# Nanobody variants against a response regulator receiver domain

The target is a response regulator receiver domain-containing protein from Alphaproteobacteria. The site combines one face of its C-terminal helix with the end of an earlier helix and the neighbouring loops, and the binder is a 115-residue nanobody. All structures and outcomes here are computed predictions, so experiments might show something different.

Target sequence: MTDQPLITIVDDDAGIRSSLDGLVRSLGYRVALFDSAEGFLESQAASECDCVVSDVQMPGGMTGIELISALKATGRTVPIILISAFTGQDARAEAQKAGAYCALRKPFDGEDLVTCIERALTD

Starting nanobody: QLQLVESGGGLVQAGGSMRLSCAASRNIINYVVGWHRQAPGKQRELVAKISRSFTIYADSVKGRFTISRDNTKNTVYLQMNSLKVEDTAVYYCAAHDVDTGERYWGQGTQVTVSS

Predicted complex (target, then binder):
């Protein structure tokens, strides 16, 4: 407990990244933005962040569910919040089975994301 | 239903110190509790925030203000040092229940810093 928590946002949609950046910074947290899971995993944020918010489907690359597995393989226990269209109930259940801390369906209430983040940071 | 009661505000000269208290009606260990302020004609802004895992400060108050918590008294404090005229505002205590998502606000306490 020494500095502002760092929240990583991983989403290939620039508009969503910008909206989430503004929301999360308004809560007083630091933000690191990535347009791919691979870019995040190669970065300093992968070893330093306190929470990850990731889209599930990122065309041409690793999914948010695969990102959970990749982070576990590094020995990190960082909470990961997944956001997605979740076109079926199986996708949401699969996200939670894969180890997502929270799973949010687009469009989601910004307050629901805030609650997921703040719970993850206080657990 | 959580109630928050702020106290400790008042008039202080620039360069002075003041401590605000936010007393909660029940245990707040699982809350994110913070101080916000609103100066006349301005938007409410975050000042400082505390949970059992972290503390954060707005850049404008870093090094001058300290947030702390006493769980045995269900109370959060804001120690404000080296006060400036621009710190003049109504200060609000807020608590976010991270389990339920509910938010609670106090009624506010006026801090006035005179030159």
């Amino acid at each position: 407990m020494t500095d502002q928590p760092l929240i990583t946002i991983v989403d290939d949609d620039a508009g969503i990244r910008s909206s989430l950046d503004g929301l999360v910074r308004s809560l007083g947290y630091r933000v690191a933005l990535f347009d791919s899971a691979e870019g995040f995993l190669e970065s300093q944020a992968a070893s330093e962040c306190d929470c990850v918010v990731s889209d599930v489907q990122m065309p041409g690359g690793m999914t948010g569910i695969e990102l959970i597995s990749a982070l576990k393989a590094t020995g990190r226990t960082v909470p990961i919040i997944l956001i997605s269209a979740f076109t079926g109930q199986d996708a949401r259940a699969e996200a939670q089975k894969a180890g997502a801390y929270c799973a949010l369906r687009k469009p989601f209430d910004g307050e629901d994301l805030v609650t997921c983040i703040e719970r993850a940071l206080t657990d | 239903q959580l109630q928050l009661v702020e106290s400790g505000g008042g008039l202080v000269q620039a360069g002075g110190s003041m401590r605000l208290s936010c007393a909660a009606s029940r245990n707040i260990i699982n809350y994110v509790v913070g101080w916000h302020r609103q100066a006349p004609g301005k938007q409410r802004e975050l000042v400082a925030k505390i949970s059992r895992s972290f503390t954060i400060y707005a850049d404008s108050v870093k090094g001058r203000f300290t947030i702390s918590r006493d769980n045995t008294k269900n109370t959060v404090y804001l120690q404000m040092n080296s006060l400036k005229v621009e710190d003049t505002a109504v200060y609000y205590c807020a608590a976010h229940d991270v389990d339920t998502g509910e938010r609670y606000w106090g009624q506010g306490t006026q801090v006035t810093v005179s030159s």

Numbering runs sequentially along each chain, without an antibody scheme. At the start, the nanobody's CDR2 reaches from target P5 and Y29 to the end of the C-terminal helix. CDR3 lies along that helix from E111 to R119, and V32 of CDR1 rests against target E118. Each variant is compared with the parent sequence, meaning the best design up to that point.

1. For the binder carrying S53F, in CDR2, the predicted association is strongly disfavored relative to the parent sequence. S53 hydrogen-bonds to the backbone of target L121 and T122, where the helix ends. A phenyl ring cannot make such bonds, which may contribute, but the variant has no reliable docked structure in which to check this.

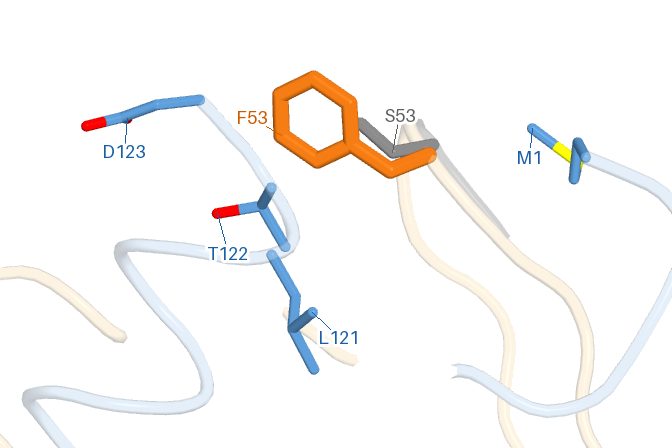
S53F overlaid on the parent's pose, with the old side chain gray, the new one orange and target M1, L121, T122 and D123 blue. Only one of the repeated predictions is pictured each time, with dashes for its possible hydrogen bonds; some don't hold up in repeat predictions, and the text doesn't count them.

2. As for S51D, also in CDR2, the binder is predicted to end up binding far worse. S51 only grazes target T122, and with aspartate the nanobody cannot be placed with confidence. There is little contact to lose, so I suspect the cost comes from putting a carboxylate near target E118.

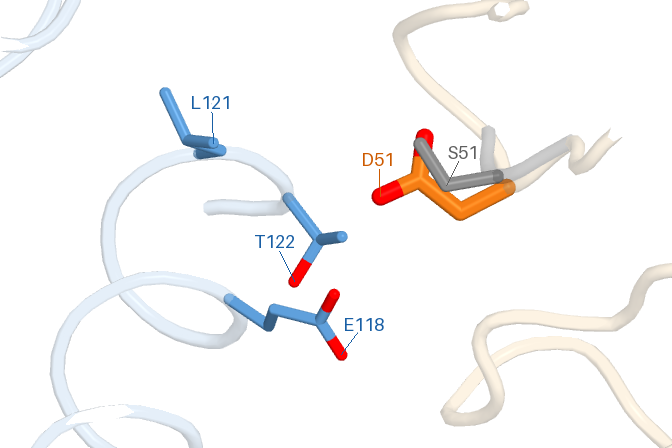
S51D overlaid on the parent's pose, with target E118, L121 and T122.

3. S53M, within CDR2, strongly disfavors binding in the prediction. Methionine is more flexible than phenylalanine, but it too lacks the hydroxyl that serine offers the backbone of target L121 and T122. No convincing complex emerges, and the two results together suggest that this helix end needs a polar partner.

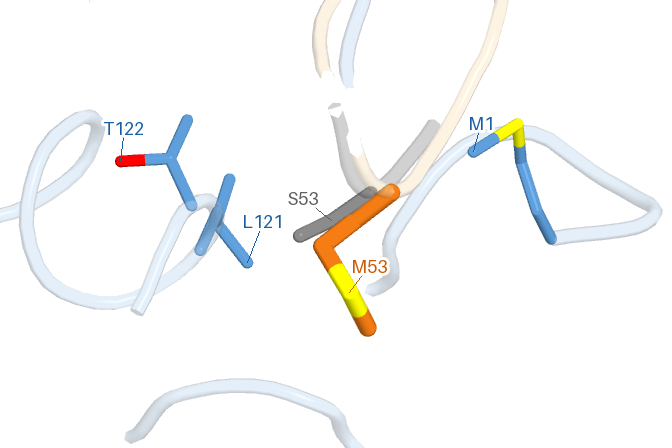
S53M overlaid on the parent's pose, with target M1, L121 and T122.

4. Here is what R103D does to this binder: it sharply lowers the predicted affinity. R103, in CDR3, forms a salt bridge with target E111, whereas the variant's binding position is uncertain. The charge reversal presumably replaces attraction with repulsion on a helix face that carries both E111 and E118.

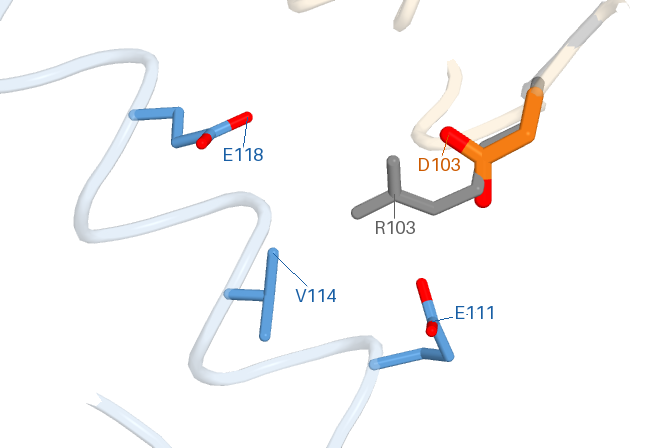
R103D overlaid on the parent's pose, with target E111, V114 and E118.

5. The likely effect of S53K is that binding gets stronger. In place of serine's bonds to the backbone of target L121 and T122, lysine lies against T122 and hydrogen-bonds to the backbone of D123. Binder R52 loses its salt bridge to D123, while binder R103 gains hydrogen bonds to target T115 and the E111 backbone. A long side chain evidently fits here, and a positive tip plausibly suits the target's acidic C-terminus. S53K joins the parent sequence.

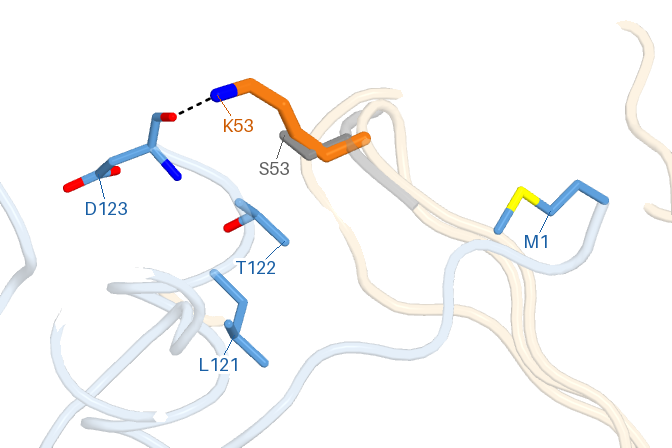
S53K with target M1, L121, T122 and D123.

6. With F54V, in CDR2, the modelled association is disfavored relative to the parent sequence. F54 sits against target P5, Y29 and L121, a hydrophobic patch assembled from separate stretches of the chain, and valine reaches only P5. Binder K49 and K53 add contacts with target Y29 and D123 respectively, but binder H96 and R103 lose hydrogen bonds to E118 and T115. Valine appears too short to span the patch, and F54 stays.

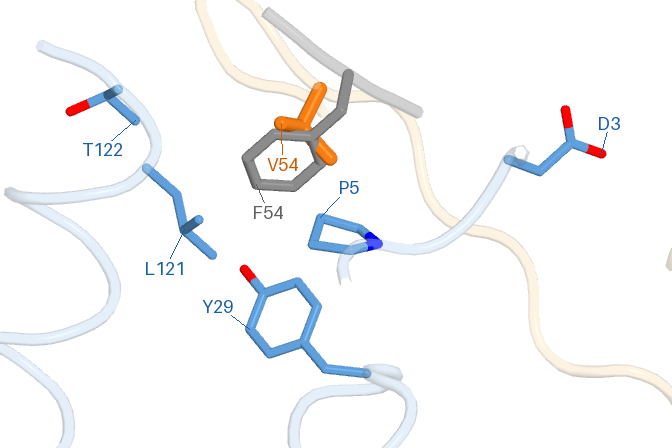
F54V with target D3, P5, Y29, L121 and T122.

7. As for K49M, the binder is expected to bind much worse. This CDR2 lysine links two parts of the target, donating a hydrogen bond to the L27 backbone and forming a salt bridge with E118. Methionine has a similar shape but can do neither. The variant gives no trustworthy pose, so it is an inference that the charged amino group is what matters.

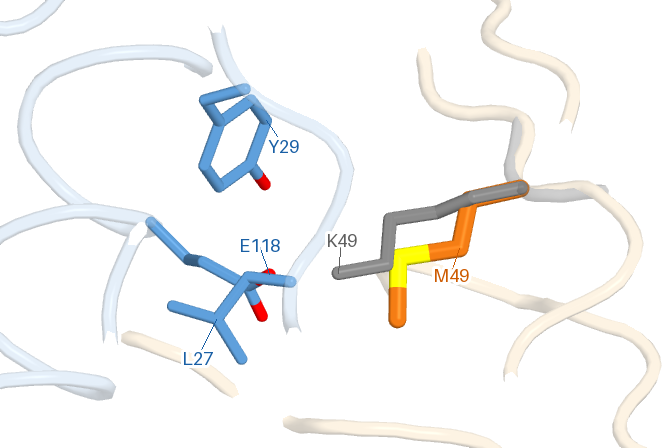
K49M overlaid on the parent's pose, with target L27, Y29 and E118.

8. V98Y, within CDR3, disfavors binding in the model. V98 lies against target E118 and R119, and its backbone hydrogen-bonds to R119. Tyrosine keeps the packing and extends it to T122, but the backbone bond disappears, as do the hydrogen bonds from binder R103 to target E111 and T115. New contacts from binder K49 to Y29 and from binder R52 to T122 do not compensate. The larger ring may shift CDR3 on the helix, and V98 is retained.

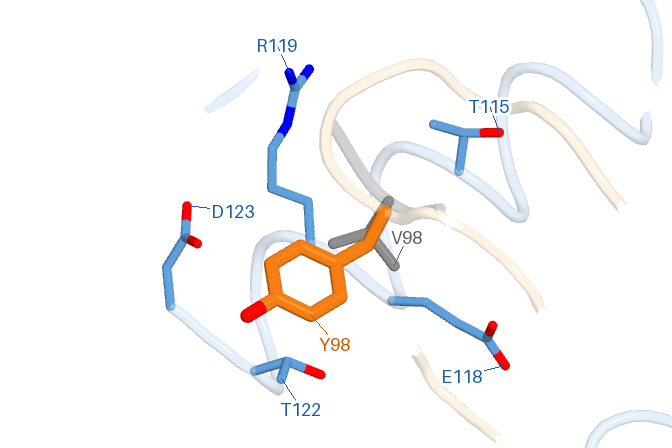
V98Y with target T115, E118, R119, T122 and D123.

9. What G101H does to this binder is lower its computed affinity by a large margin. G101, in CDR3, just brushes target T115. Histidine makes fuller contact there, but binder R103 loses its hydrogen bonds to T115 and the E111 backbone. The ring may crowd the arginine, or the loop may need a backbone conformation that glycine adopts most easily.

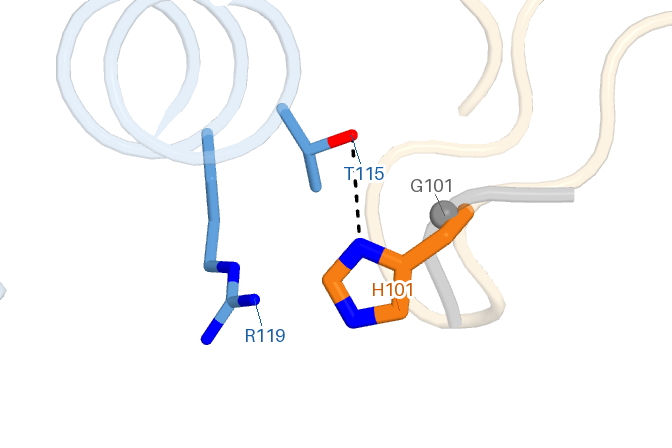
G101H with target T115 and R119.

10. The expected effect of S51G is that binding gets stronger. Serine's marginal contact with target T122 becomes an equally marginal one with M1, so the explanation probably lies with the neighbours. Binder F54 now touches target T2, binder T55 forms a backbone-to-backbone hydrogen bond with T2, and binder K49 settles against Y29. Binder K53 gives up its packing with T122, and binder R103 loses some contact with E111. My reading is that glycine lets CDR2 adjust and pair with the target's N-terminal segment. S51G is carried forward with S53K.

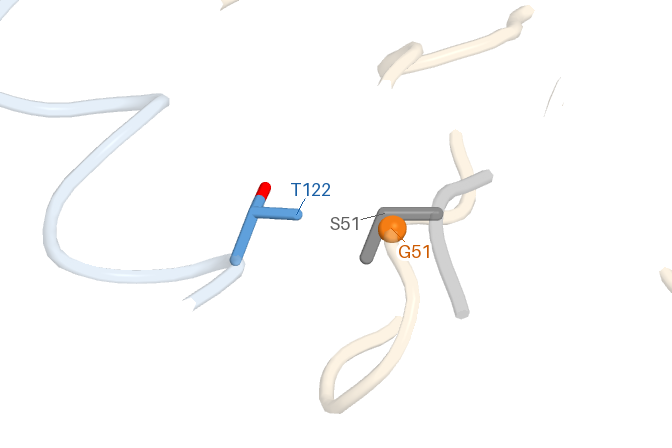
S51G with target T122.

11. For the binder carrying F54L, the computed association is heavily disfavored relative to the parent sequence. F54 now contacts target T2, P5, Y29 and L121, of which leucine keeps P5 and Y29. The backbone bond between binder K53 and target T2 also goes, along with the packing of binder V32 against E118 and binder T55 against M1, despite gains at binder K49 and I56. Hydrophobicity alone seems insufficient without the reach and flat face of the ring.

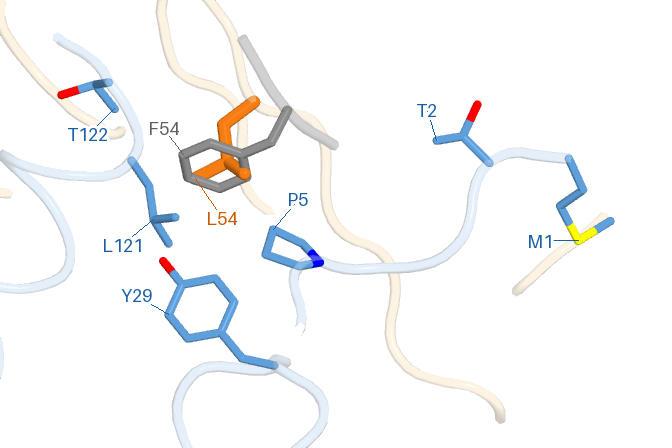
F54L with target M1, T2, P5, Y29, L121 and T122.

12. As for K53S, which restores the starting residue, the binder ends up binding far worse in the prediction. K53 pairs its backbone with that of target T2 and also bonds to the D123 backbone, joining the two ends of the target chain. Serine merely skims M1 and L121, without recovering the hydrogen bonds it made at the start. Binder R52 loses its bond to the T122 backbone and binder K49 its packing with Y29, which suggests that the lysine helps to seat the whole loop.

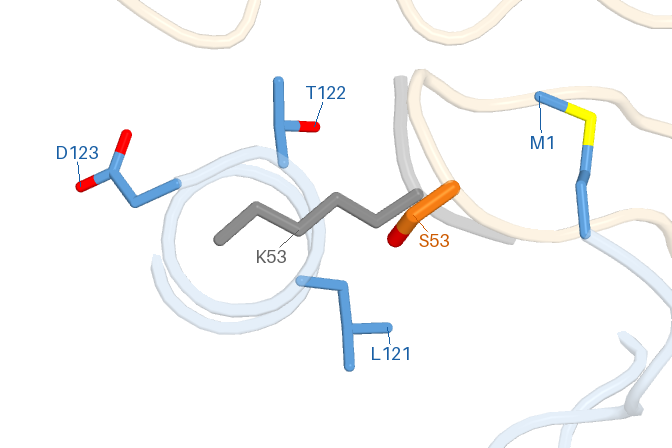
K53S with target M1, L121, T122 and D123.

13. H96T, within CDR3, is predicted to disfavor binding strongly. H96 lies across target V114, T115 and E118 and hydrogen-bonds to the latter two, while threonine hardly reaches E118. An imidazole offers both a packing surface and polar nitrogens, and threonine, although polar, is probably too short to substitute.

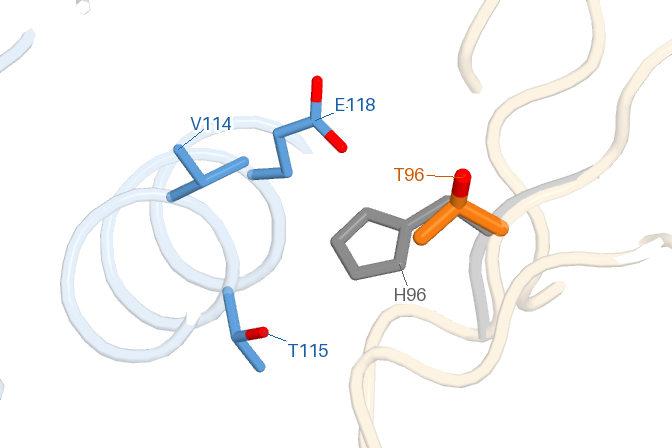
H96T with target V114, T115 and E118.

14. Here is what F54P does: it greatly lowers the modelled affinity. The ring that covers target T2, P5, Y29 and L121 is removed, and no dependable binding geometry is found. Proline also restricts the backbone, so it could distort CDR2 just where binder K53 and T55 pair with the target.

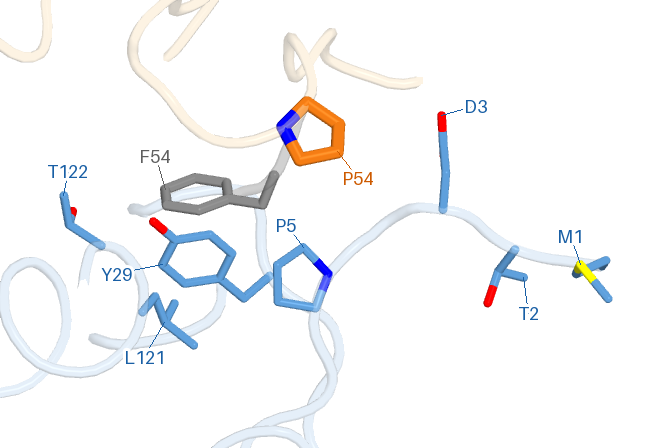
F54P with target M1, T2, D3, P5, Y29, L121 and T122.

15. The likely effect of F54Y is that binding gets much weaker. Tyrosine keeps the contacts with target P5, Y29 and L121 and even adds a hydrogen bond to Y29, but it no longer touches T2. The backbone bonds from binder K53 to target T2, and from binder T55 to target T2 and Q4, are lost as well. Making room for the hydroxyl seems to disrupt a main-chain pairing worth more than the new bond.

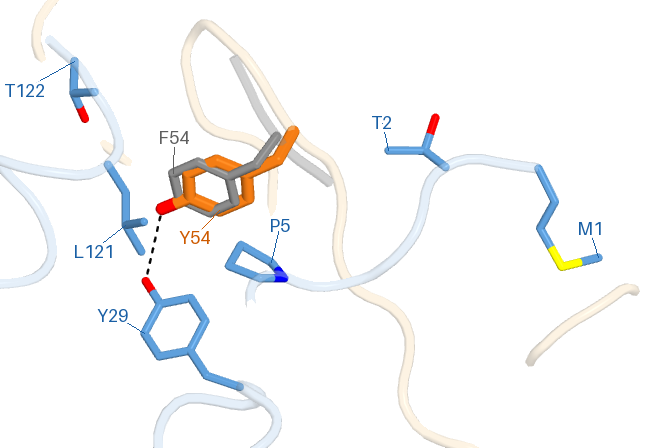
F54Y with target M1, T2, P5, Y29, L121 and T122.

16. With K53I, the predicted association is far less favorable than for the parent sequence. Lysine bonds to the backbone of target T2 and D123, while the isoleucine variant is too uncertainly placed to assign contacts. Like phenylalanine and methionine earlier, isoleucine has no side-chain donor to offer the target's C-terminus, which may be their common problem.

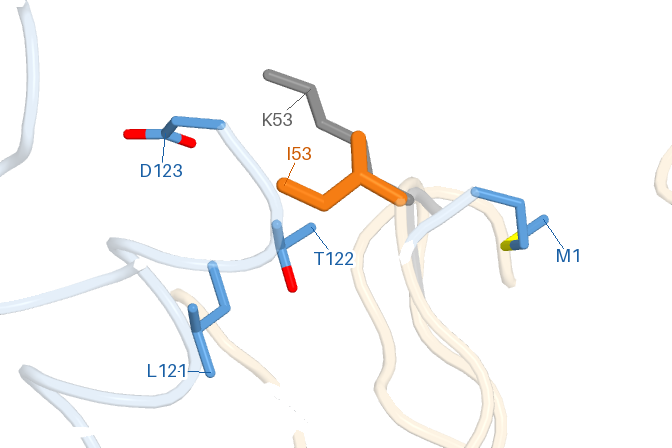
K53I overlaid on the parent's pose, with target M1, L121, T122 and D123.

17. As for K53E, the binder is computed to bind far worse. Glutamate preserves the backbone pairing with target T2 but loses the bond to D123, and binder K49 no longer rests against Y29. Length and polarity are therefore apparently not enough. Beside a terminal aspartate, lysine's positive, hydrogen-donating tip is the probable advantage.

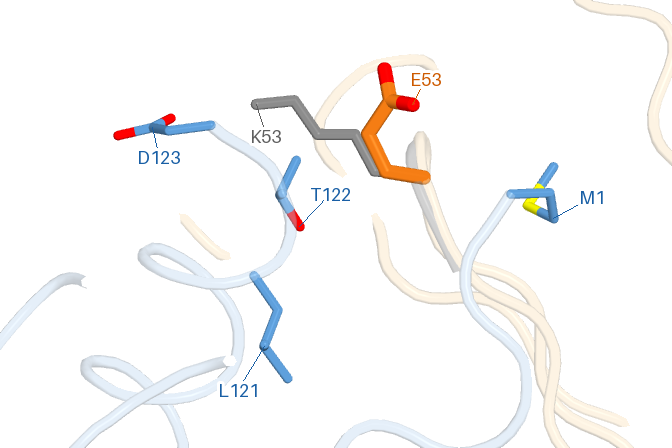
K53E with target M1, L121, T122 and D123.

18. K49M, now made in the parent sequence that includes S51G, strongly disfavors predicted binding. Here K49 lies against target Y29 as well as engaging the L27 backbone and E118. Methionine could in principle supply that packing, yet again no well-defined complex results. The added N-terminal contacts do not seem to make the lysine's polar interactions dispensable.

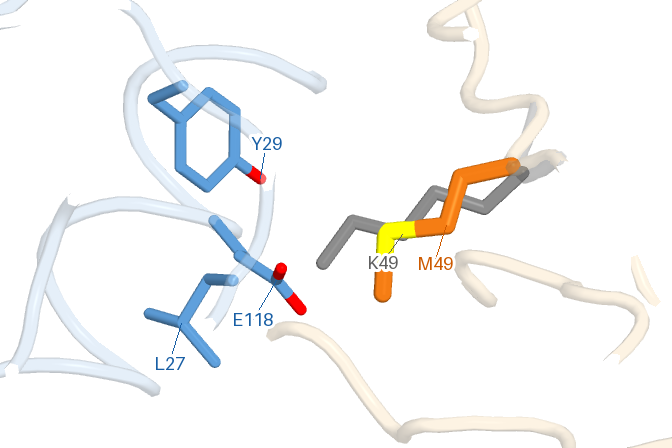
K49M overlaid on the parent's pose, beside target L27, Y29 and E118.

19. What I56V does to this binder is raise its predicted affinity. In the parent sequence this CDR2 isoleucine contacts target P5, G28 and Y29, and valine keeps G28 and Y29 while exchanging P5 for Q4. The backbone of binder Y57 gains a hydrogen bond to Q4, binder K49 gains one to Y29, and binder R103 packs against E111. Trimming one carbon may let the strand sit more closely against the target. I56V is kept.

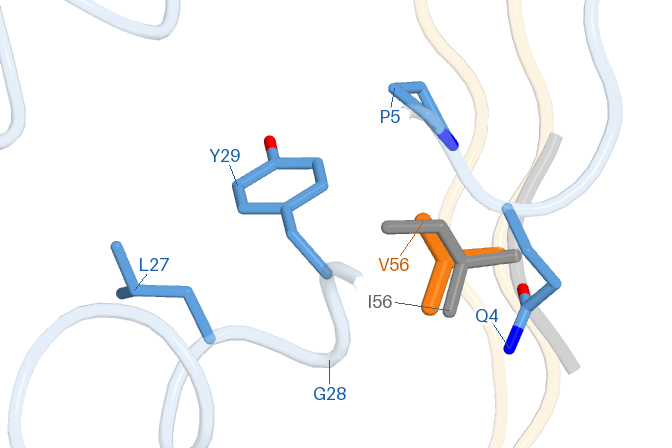
I56V with target Q4, P5, L27, G28 and Y29.

The best design overall carries S51G, S53K and I56V. It is predicted to bind far better than the starting nanobody, and its interface is modelled with confidence.

Final nanobody: QLQLVESGGGLVQAGGSMRLSCAASRNIINYVVGWHRQAPGKQRELVAKIGRKFTVYADSVKGRFTISRDNTKNTVYLQMNSLKVEDTAVYYCAAHDVDTGERYWGQGTQVTVSS

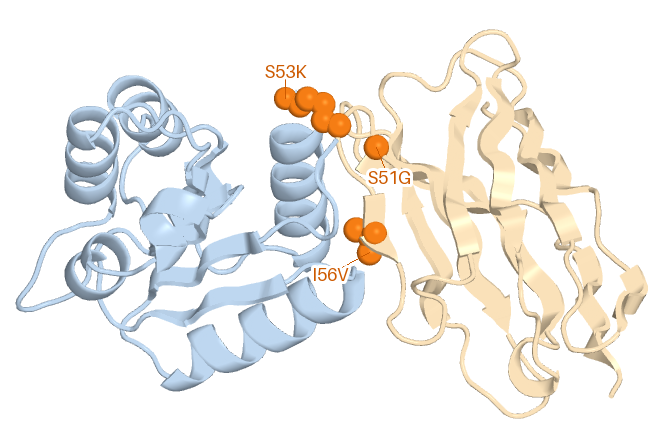
The whole final complex, with the target pale blue, the binder pale orange and the side chains that differ from the start as orange spheres.

Against this target, the predictions favor a CDR2 that pairs with the N-terminal segment, through the backbones of binder K53 and T55, while also holding the C-terminal helix. Binder position 54 does best as phenylalanine, covering target P5, Y29 and L121. Lysine is preferred at 49, between target L27 and E118, and at 53, where it reaches target D123. Smaller residues do better nearby, with glycine at 51 and valine at 56, probably because they let their neighbours engage.

In CDR3, the predictions favor histidine at 96 for packing and hydrogen bonding to target T115 and E118, arginine at 103 opposite target E111, and compact residues at 98 and 101. The changes they argue against are acidic residues at binder 51, 53 or 103, nonpolar replacements for either lysine, bulky rings at 98 or 101, and even conservative substitutions of F54. An extra local contact tends to be a poor trade when it costs hydrogen bonds elsewhere in the interface.